The target is 2,4-dihydroxyhept-2-ene-1,7-dioic acid aldolase from Gammaproteobacteria.

Target sequence: MNHHVTTQIQTPDGSKYLRHLCKHFNHKVQAEWDDQQGRVFFDMGTCAFHATESMLTIECQAASDEALEVVKDIVKSHFDRFARREAVELTWGTTG

Starting minibinder sequence: NPSYLGINSFDEKDFARLRSLASRVADYKQGRSGESKREFEDLLDDFLIFSDIYEMWAEENLQ

Predicted structure:
Amino acid sequence: MNHHVTTQIQTPDGSKYLRHLCKHFNHKVQAEWDDQQGRVFFDMGTCAFHATESMLTIECQAASDEALEVVKDIVKSHFDRFARREAVELTWGTTG
Amino acid sequence: NPSYLGINSFDEKDFARLRSLASRVADYKQGRSGESKREFEDLLDDFLIFSDIYEMWAEENLQ
């Protein structure tokens, strides 16, 4: 996959968010996770999550810009909902 | 619309699972369960995740 985007979110709760996202998506798609890393395999692309004590890094990949935008929208809408009480929002970085 | 990719779909089996999770959470809190604290923490996590999926489904389908 040649199209990808990355964001980093300053948060002490990265492990919580990645587990929540991966468990939520695993209801309908394949996902793998532990306390520090996760991957979600959507039909049109994939996302990888990496948490440290202060940072959550999210990388999404897809075969086209159109597919990448779908994956970005799914991940952002779910993250922003899960993080709404902590006033944390996902902003996607520069695309490659 | 990314939500139409079935990511938040919720069928009769999902409703049955949510009802079961809710019942098991209640049983533990009232001392009627043999589950350990660790097992309860996993159960509660599943309940909250499934409840959130239902809420997103309902927002899309029951407005």
């Amino acid at each position: 996959m040649n199209h990808h985007v990355t964001t980093q979110i300053q948060t002490p709760d990265g492990s919580k968010y990645l587990r929540h996202l991966c468990k939520h998506f695993n209801h309908k798609v394949q996902a793998e996770w532990d306390d520090q890393q996760g991957r979600v395999f959507f039909d049109m692309g994939t996302c990888a999550f990496h948490a440290t004590e202060s940072m959550l890094t999210i990388e999404c990949q897809a075969a086209s810009d159109e597919a990448l935008e779908v994956v970005k929208d799914i991940v952002k809408s779910h993250f922003d909902r899960f993080a709404r009480r902590e006033a944390v929002e996902l902003t996607w970085g520069t695309t490659g | 619309n990314p939500s139409y990719l079935g990511i938040n779909s919720f069928d009769e089996k999902d409703f049955a699972r949510l009802r079961s999770l809710a019942s098991r959470v209640a049983d533990y809190k009232q001392g009627r369960s043999g589950e350990s604290k660790r097992e309860f923490e996993d159960l509660l996590d599943d309940f909250l995740i499934f409840s959130d999926i239902y809420e997103m489904w309902a927002e899309e389908n029951l407005q």

All structures and binding outcomes here are computed predictions, and none has been measured in an experiment.

## Mutant 1: D52E

Does the D52E binder gain or lose affinity for the target compared with the starting design?

Result: It gains predicted affinity and becomes the current lead. In the binder's second helix, D52 forms a salt bridge with target R81 and rests against target F82. Glutamate keeps the charge but is one methylene longer. It gives up the salt bridge, keeps the F82 contact, and both packs against and hydrogen-bonds to target H20 and H24, while binder I49 loses contact with those two histidines. The extra reach appears to give the carboxylate better partners, enough to outweigh these losses.

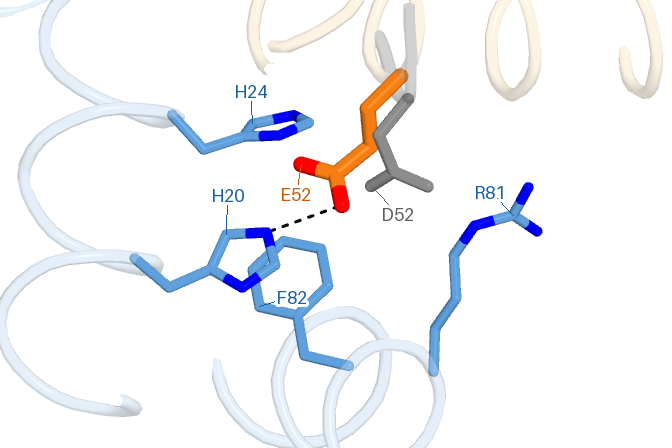
D52E with target H20, H24, R81 and F82, showing the old side chain in gray, the new one in orange and target residues in blue. Only one of the repeated predictions is pictured each time, with dashes for its possible hydrogen bonds; the discussion ignores those that don't recur across predictions.

## Mutant 2: G6D and M56Y

Would G6D with M56Y be considered an affinity-maturing change?

Result: No, the pair erodes predicted affinity. Binder position 6, in a loop, only grazes target K28 as either residue. In the second helix, M56 lies against target H78 and R81, and tyrosine keeps both while adding target H24. Binder Y4 also gains contact with target I74, and binder I49 with target H20, so a design can touch more of the target and still fare worse. The rigid ring may fit less comfortably than methionine, or the loop may miss glycine's flexibility, but the two effects cannot be separated.

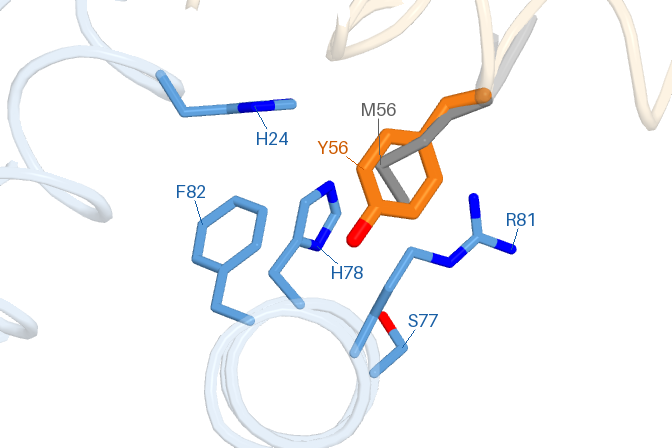
M56Y with target H24, S77, H78, R81 and F82.

## Mutant 3: F50Q and I53L

True or false: F50Q with I53L strengthens binding to the target.

Result: False; predicted binding gets far weaker. Both positions are in the binder's second helix, where F50 leans on target H27 and I53 on target H24 and H27. The mutant cannot be placed reliably on the target, so its contacts are unknown. Making one side chain polar while reshaping the other may disrupt the packing around H27, though this pair alone does not show which matters more.

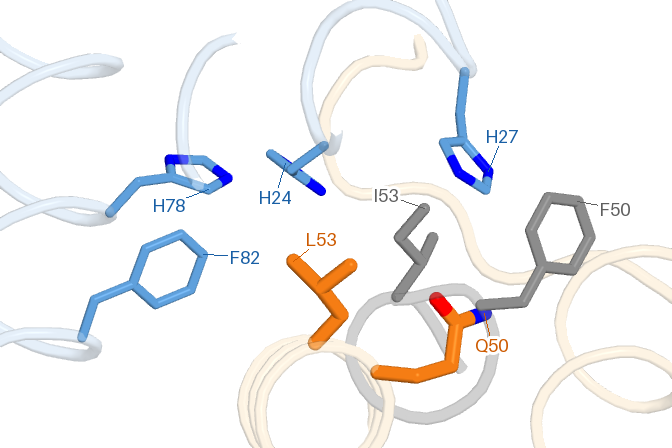
F50Q and I53L with target H24, H27, H78 and F82.

## Mutant 4: F50W

Can the F50W mutant out-bind the current lead?

Result: No, it is predicted to fall short. Tryptophan at binder position 50 sits against target H27, just as phenylalanine does, so the contacts do not explain the decline. The larger ring finds no new partner and may simply be harder to accommodate.

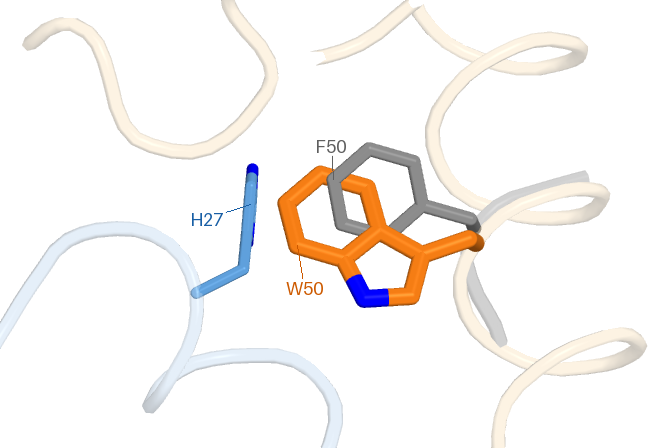
F50W with target H27.

## Mutant 5: D14V

Does D14V improve or worsen binding to the target?

Result: It greatly worsens predicted binding. D14, in the binder's first helix, packs against target H27 and forms a salt bridge with target K28. With valine, no dependable bound arrangement emerges. Valine has no charge to offer the lysine, which suggests that the salt bridge helps to position the binder.

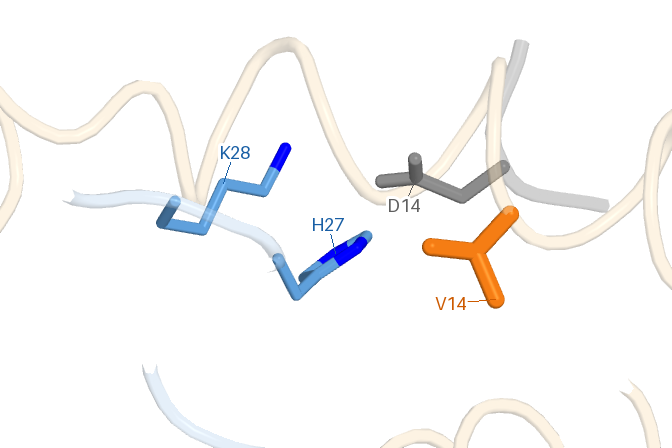
D14V laid onto the current lead's pose, with target H27 and K28.

## Mutant 6: Y4F and E52D

Does the mutant carrying Y4F and E52D gain or lose affinity compared with the current lead?

Result: It loses modelled affinity. Binder loop residue Y4 touches target M44, whereas phenylalanine, lacking the hydroxyl, holds no consistent contact. Returning binder position 52 to aspartate restores the salt bridge with target R81 and keeps target F82, but gives up the hydrogen bonds and packing with target H20 and H24. The binder also shifts on the target. The loss agrees with the earlier preference for glutamate, although Y4F may contribute.

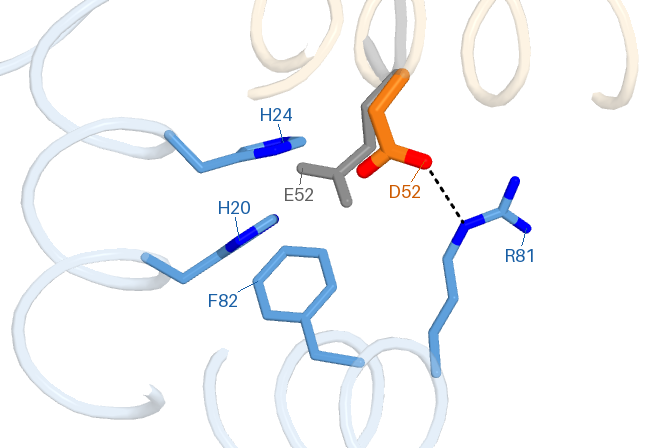
E52D with target H20, H24, R81 and F82.

## Mutant 7: E52D and M56D

Would E52D with M56D count as affinity maturation?

Result: No, computed affinity erodes severely. In the current lead, E52 engages target H20, H24 and F82, and M56, a helical turn away, covers target H78 and R81. The mutant has no trustworthy placement. Shortening one side chain and exchanging the other's nonpolar surface for a small charged group plausibly weakens two neighbouring patches at once, but neither substitution can take the whole blame.

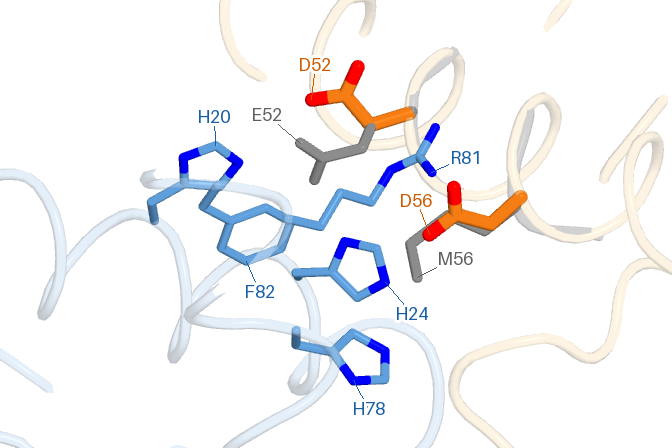
E52D and M56D laid onto the current lead's pose, with target H20, H24, H78, R81 and F82.

## Mutant 8: M56R

True or false: M56R strengthens binding to the target.

Result: False; binding is expected to be much weaker. Binder M56 packs against target H78 and R81, and with arginine in its place the structure of the complex becomes uncertain. Arginine is long and flexible like methionine, but it would bring a positive charge beside R81. Repulsion and the loss of a nonpolar tip are likely causes.

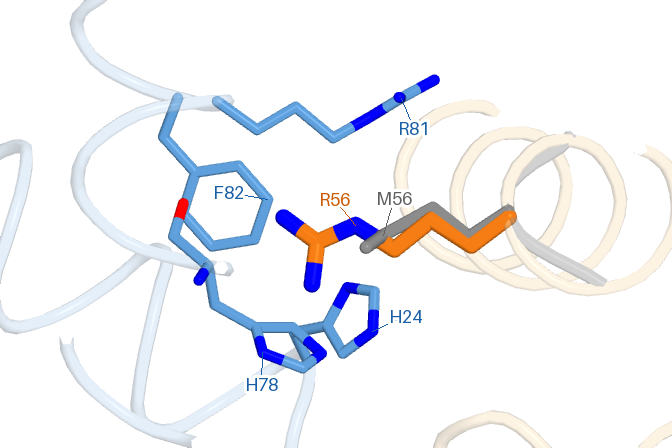
M56R laid onto the current lead's pose, with target H24, H78, R81 and F82.

## Mutant 9: D11P

Can the D11P mutant bind more tightly than the current lead?

Result: No, it falls far short in the prediction. Binder loop residue D11 only brushes target K28, yet the proline mutant cannot be positioned with confidence. So light a contact hardly explains the loss. Proline may restrict the loop's backbone, and removing a negative charge near K28 may also matter.

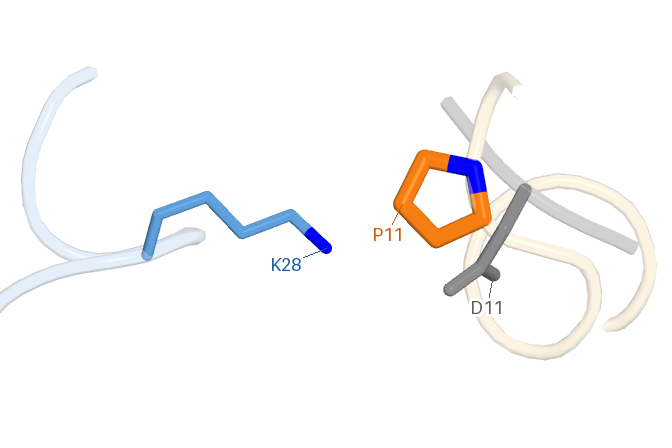
D11P laid onto the current lead's pose, with target K28.

## Mutant 10: E59K

Can you tell whether E59K improves or worsens binding?

Result: It worsens modelled binding. E59, late in the binder's second helix, forms a salt bridge with target R81. Lysine instead puts a positive charge close to that arginine. Turning attraction into repulsion probably accounts for the decline, which a new contact between binder Y4 and target I74 does not offset.

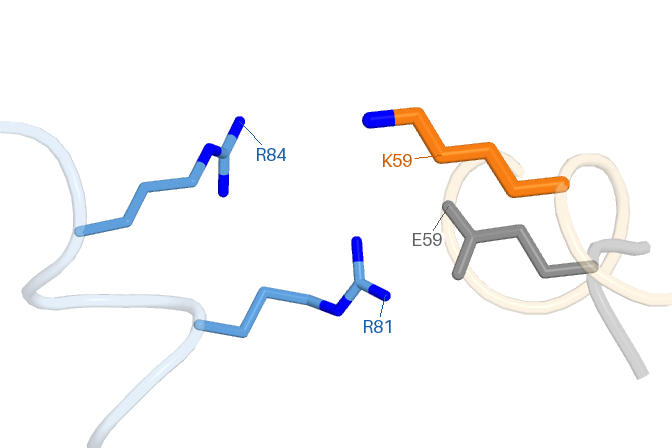
E59K with target R81 and R84.

## Mutant 11: F10M

Does the F10M mutant gain or lose affinity relative to the current lead?

Result: It gains computed affinity, and F10M joins D52E in the current lead. F10, in a binder loop, has no persistent contact with the target, and methionine only skims target H27. The contacts offer little explanation. A slimmer, more flexible side chain might help the surrounding loop settle against the target.

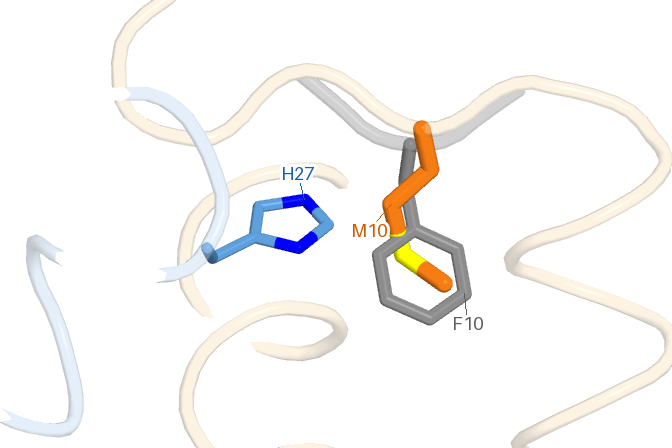
F10M with target H27.

## Mutant 12: I7V and F50I

Is I7V with F50I an affinity-maturing change?

Result: Yes, it is predicted to mature affinity, and both substitutions pass into the current lead. Binder loop residue I7 contacts target F25, V29 and F42, while the smaller valine keeps only F42. At binder position 50, isoleucine makes just a glancing contact with target H27, where phenylalanine packs against it. Meanwhile, binder D11 gains a salt bridge with target K28. Trimming bulk may let the loop sit where that bridge can form, but neither substitution can be credited alone.

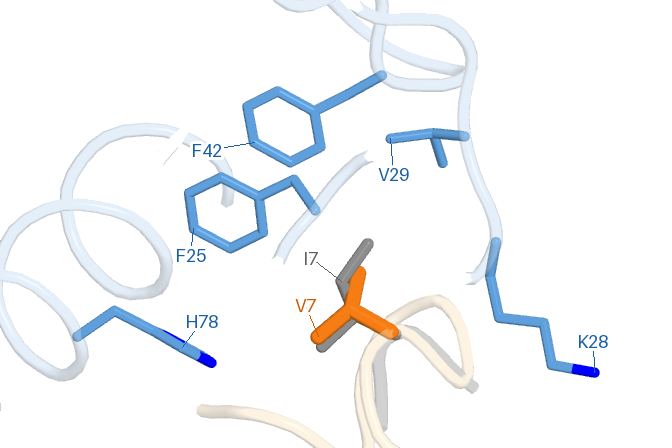
I7V with target F25, K28, V29, F42 and H78.

## Mutant 13: D14Y

True or false: D14Y tightens binding to the target.

Result: False; modelled binding weakens sharply. The substitution removes the binder aspartate that rests on target H27 and pairs with target K28, and no reliable complex is obtained. A large aromatic residue serves no better than valine, which points to a need for the negative charge.

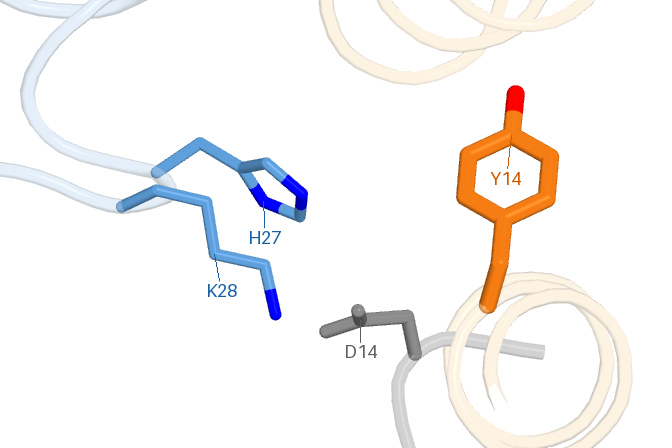
D14Y laid onto the current lead's pose, with target H27 and K28.

## Mutant 14: D11Y

Can the D11Y mutant out-bind the current lead?

Result: No, its predicted binding is far poorer. Binder D11 now forms a salt bridge with target K28. Tyrosine loses it and only lightly touches target R85, with the binder sitting differently on the target. Because both proline and tyrosine are costly here, the aspartate itself seems to help orient the binder.

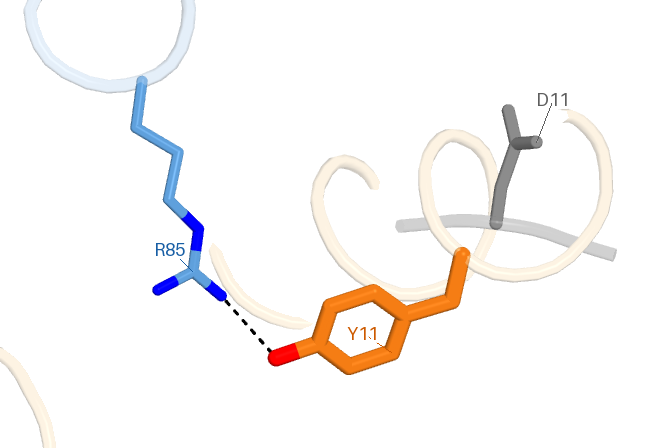
D11Y with target R85, the old binder laid onto the new pose.

## Mutant 15: L5F and M56V

Does L5F with M56V improve or worsen binding?

Result: The pair worsens computed binding by a wide margin. Binder loop residue L5 has no stable target contact in the current lead, while binder M56 lies against target H78 and R81. The mutant's placement is too uncertain to give contacts. Valine is shorter than methionine and less suited to a helix, so it may fail to cover that patch, but the added bulk at position 5 could also be responsible.

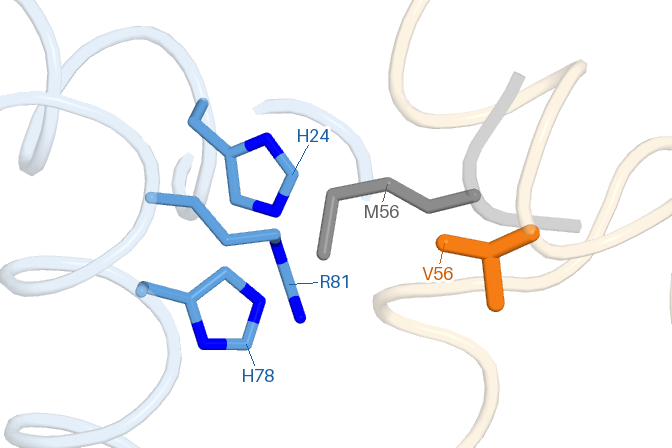
M56V with target H24, H78 and R81.

## Mutant 16: E52I

Does the E52I mutant gain or lose affinity against the current lead?

Result: It loses a great deal of predicted affinity. Isoleucine packs against target H24, R81 and F82 but cannot make glutamate's hydrogen bonds to target H20 and H24. Other contacts rearrange: binder D45 moves its salt bridge from target K23 to target R19, binder D46 pairs with K23, and binder L48 meets F82. The bridge from binder D11 to target K28 disappears. Nonpolar packing apparently cannot replace a polar group that reaches both histidines.

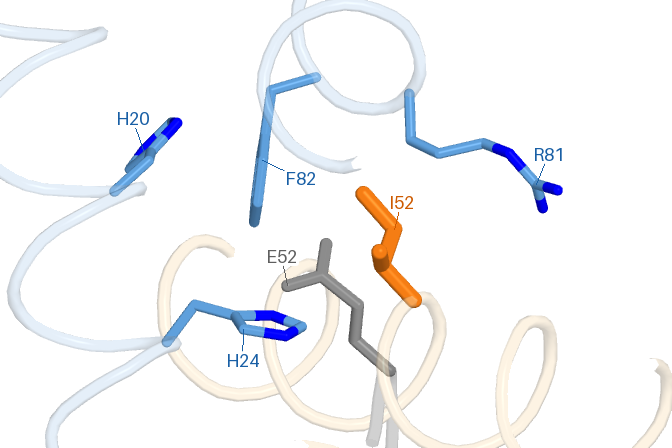
E52I with target H20, H24, R81 and F82.

## Mutant 17: D14P

Would D14P mature the binder's affinity?

Result: No, it erodes modelled affinity heavily. Binder D14 contacts target H27 and K28, whereas the mutant has no well-defined bound position. Proline cannot form the salt bridge and may also distort the first helix. Valine, tyrosine and proline differ widely in shape, so their shared lack of a carboxylate is the simplest explanation.

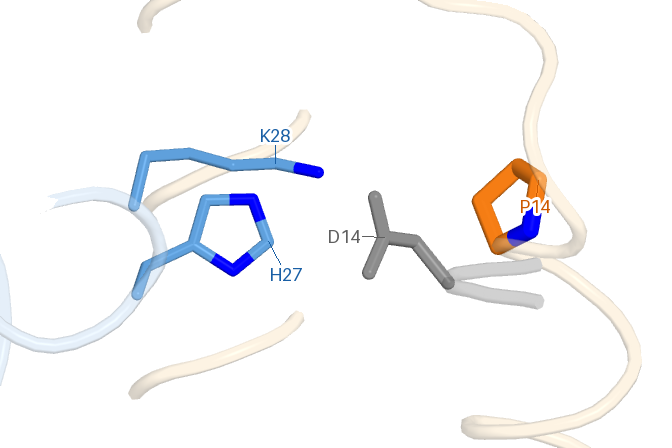
D14P laid onto the current lead's pose, with target H27 and K28.

## Mutant 18: I53L

True or false: I53L on its own strengthens binding.

Result: False; predicted binding becomes far weaker. Leucine still lies against target H24 and H27, but contacts change elsewhere. Binder V7, I49 and I50 gain packing with target I74, H20 and H27, respectively. Binder Y4 leaves target V70, binder S9 loses its backbone hydrogen bond to target H27, and binder D11 loses its salt bridge with target K28. Moving the side chain's branch point seems to alter how the helix sits, at the loop's expense. I53L may therefore also explain some of the loss when it is paired with F50Q.

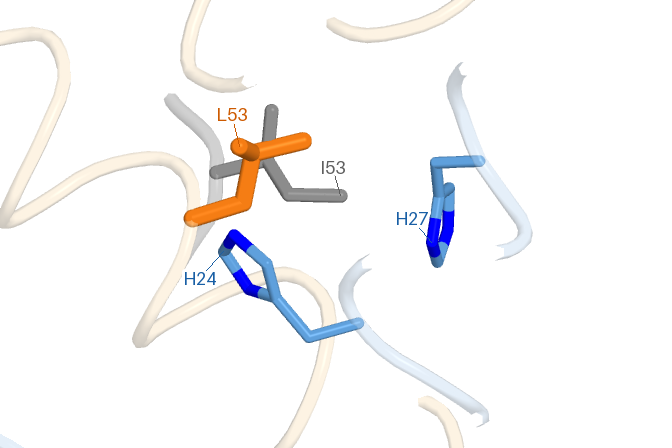
I53L with target H24 and H27.

## The overall best design

Mutant 12, carrying I7V, F10M, F50I and D52E, ranks highest and is predicted to bind far better than the starting design.

Final sequence: NPSYLGVNSMDEKDFARLRSLASRVADYKQGRSGESKREFEDLLDDFLIISEIYEMWAEENLQ

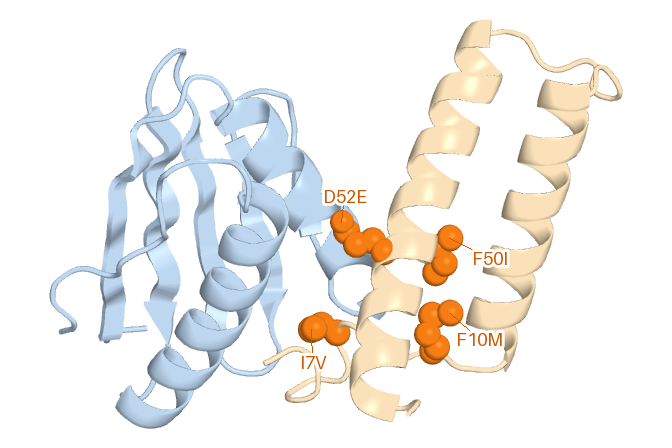
The whole final complex, with the target in pale blue, the binder in pale orange and the side chains that differ from the start as orange spheres.

## What this target wants from a binder

Along the binder's second helix, the predictions favor glutamate at 52 to reach target H20 and H24, isoleucine at 53 against target H24 and H27, and a flexible, nonpolar methionine at 56 against target H78 and R81. Acidic residues flank this core: binder E55 and E59 pair with target R81, and binder D45 with target K23, which binder I49 also touches.

In the binder's loop and first helix, they favor aspartates at 11 and 14, both paired with target K28. Binder N8 hydrogen-bonds to target H24 and H78, and binder S9 makes a backbone hydrogen bond to target H27, though neither position is varied here. Binder Y4 covers target V70 and I74, and binder V7 meets target F42. Methionine is preferred to phenylalanine at binder position 10, and the smaller V7 and I50 are favored as a pair.

The predictions argue against positive charges at binder positions 56 and 59, removal of the aspartate at 11 or 14, a shorter or nonpolar residue at 52, tryptophan at 50, and even the conservative change to leucine at 53. Overall, they reward preserving the polar links to the target's histidines, K28 and R81 more than adding further packing.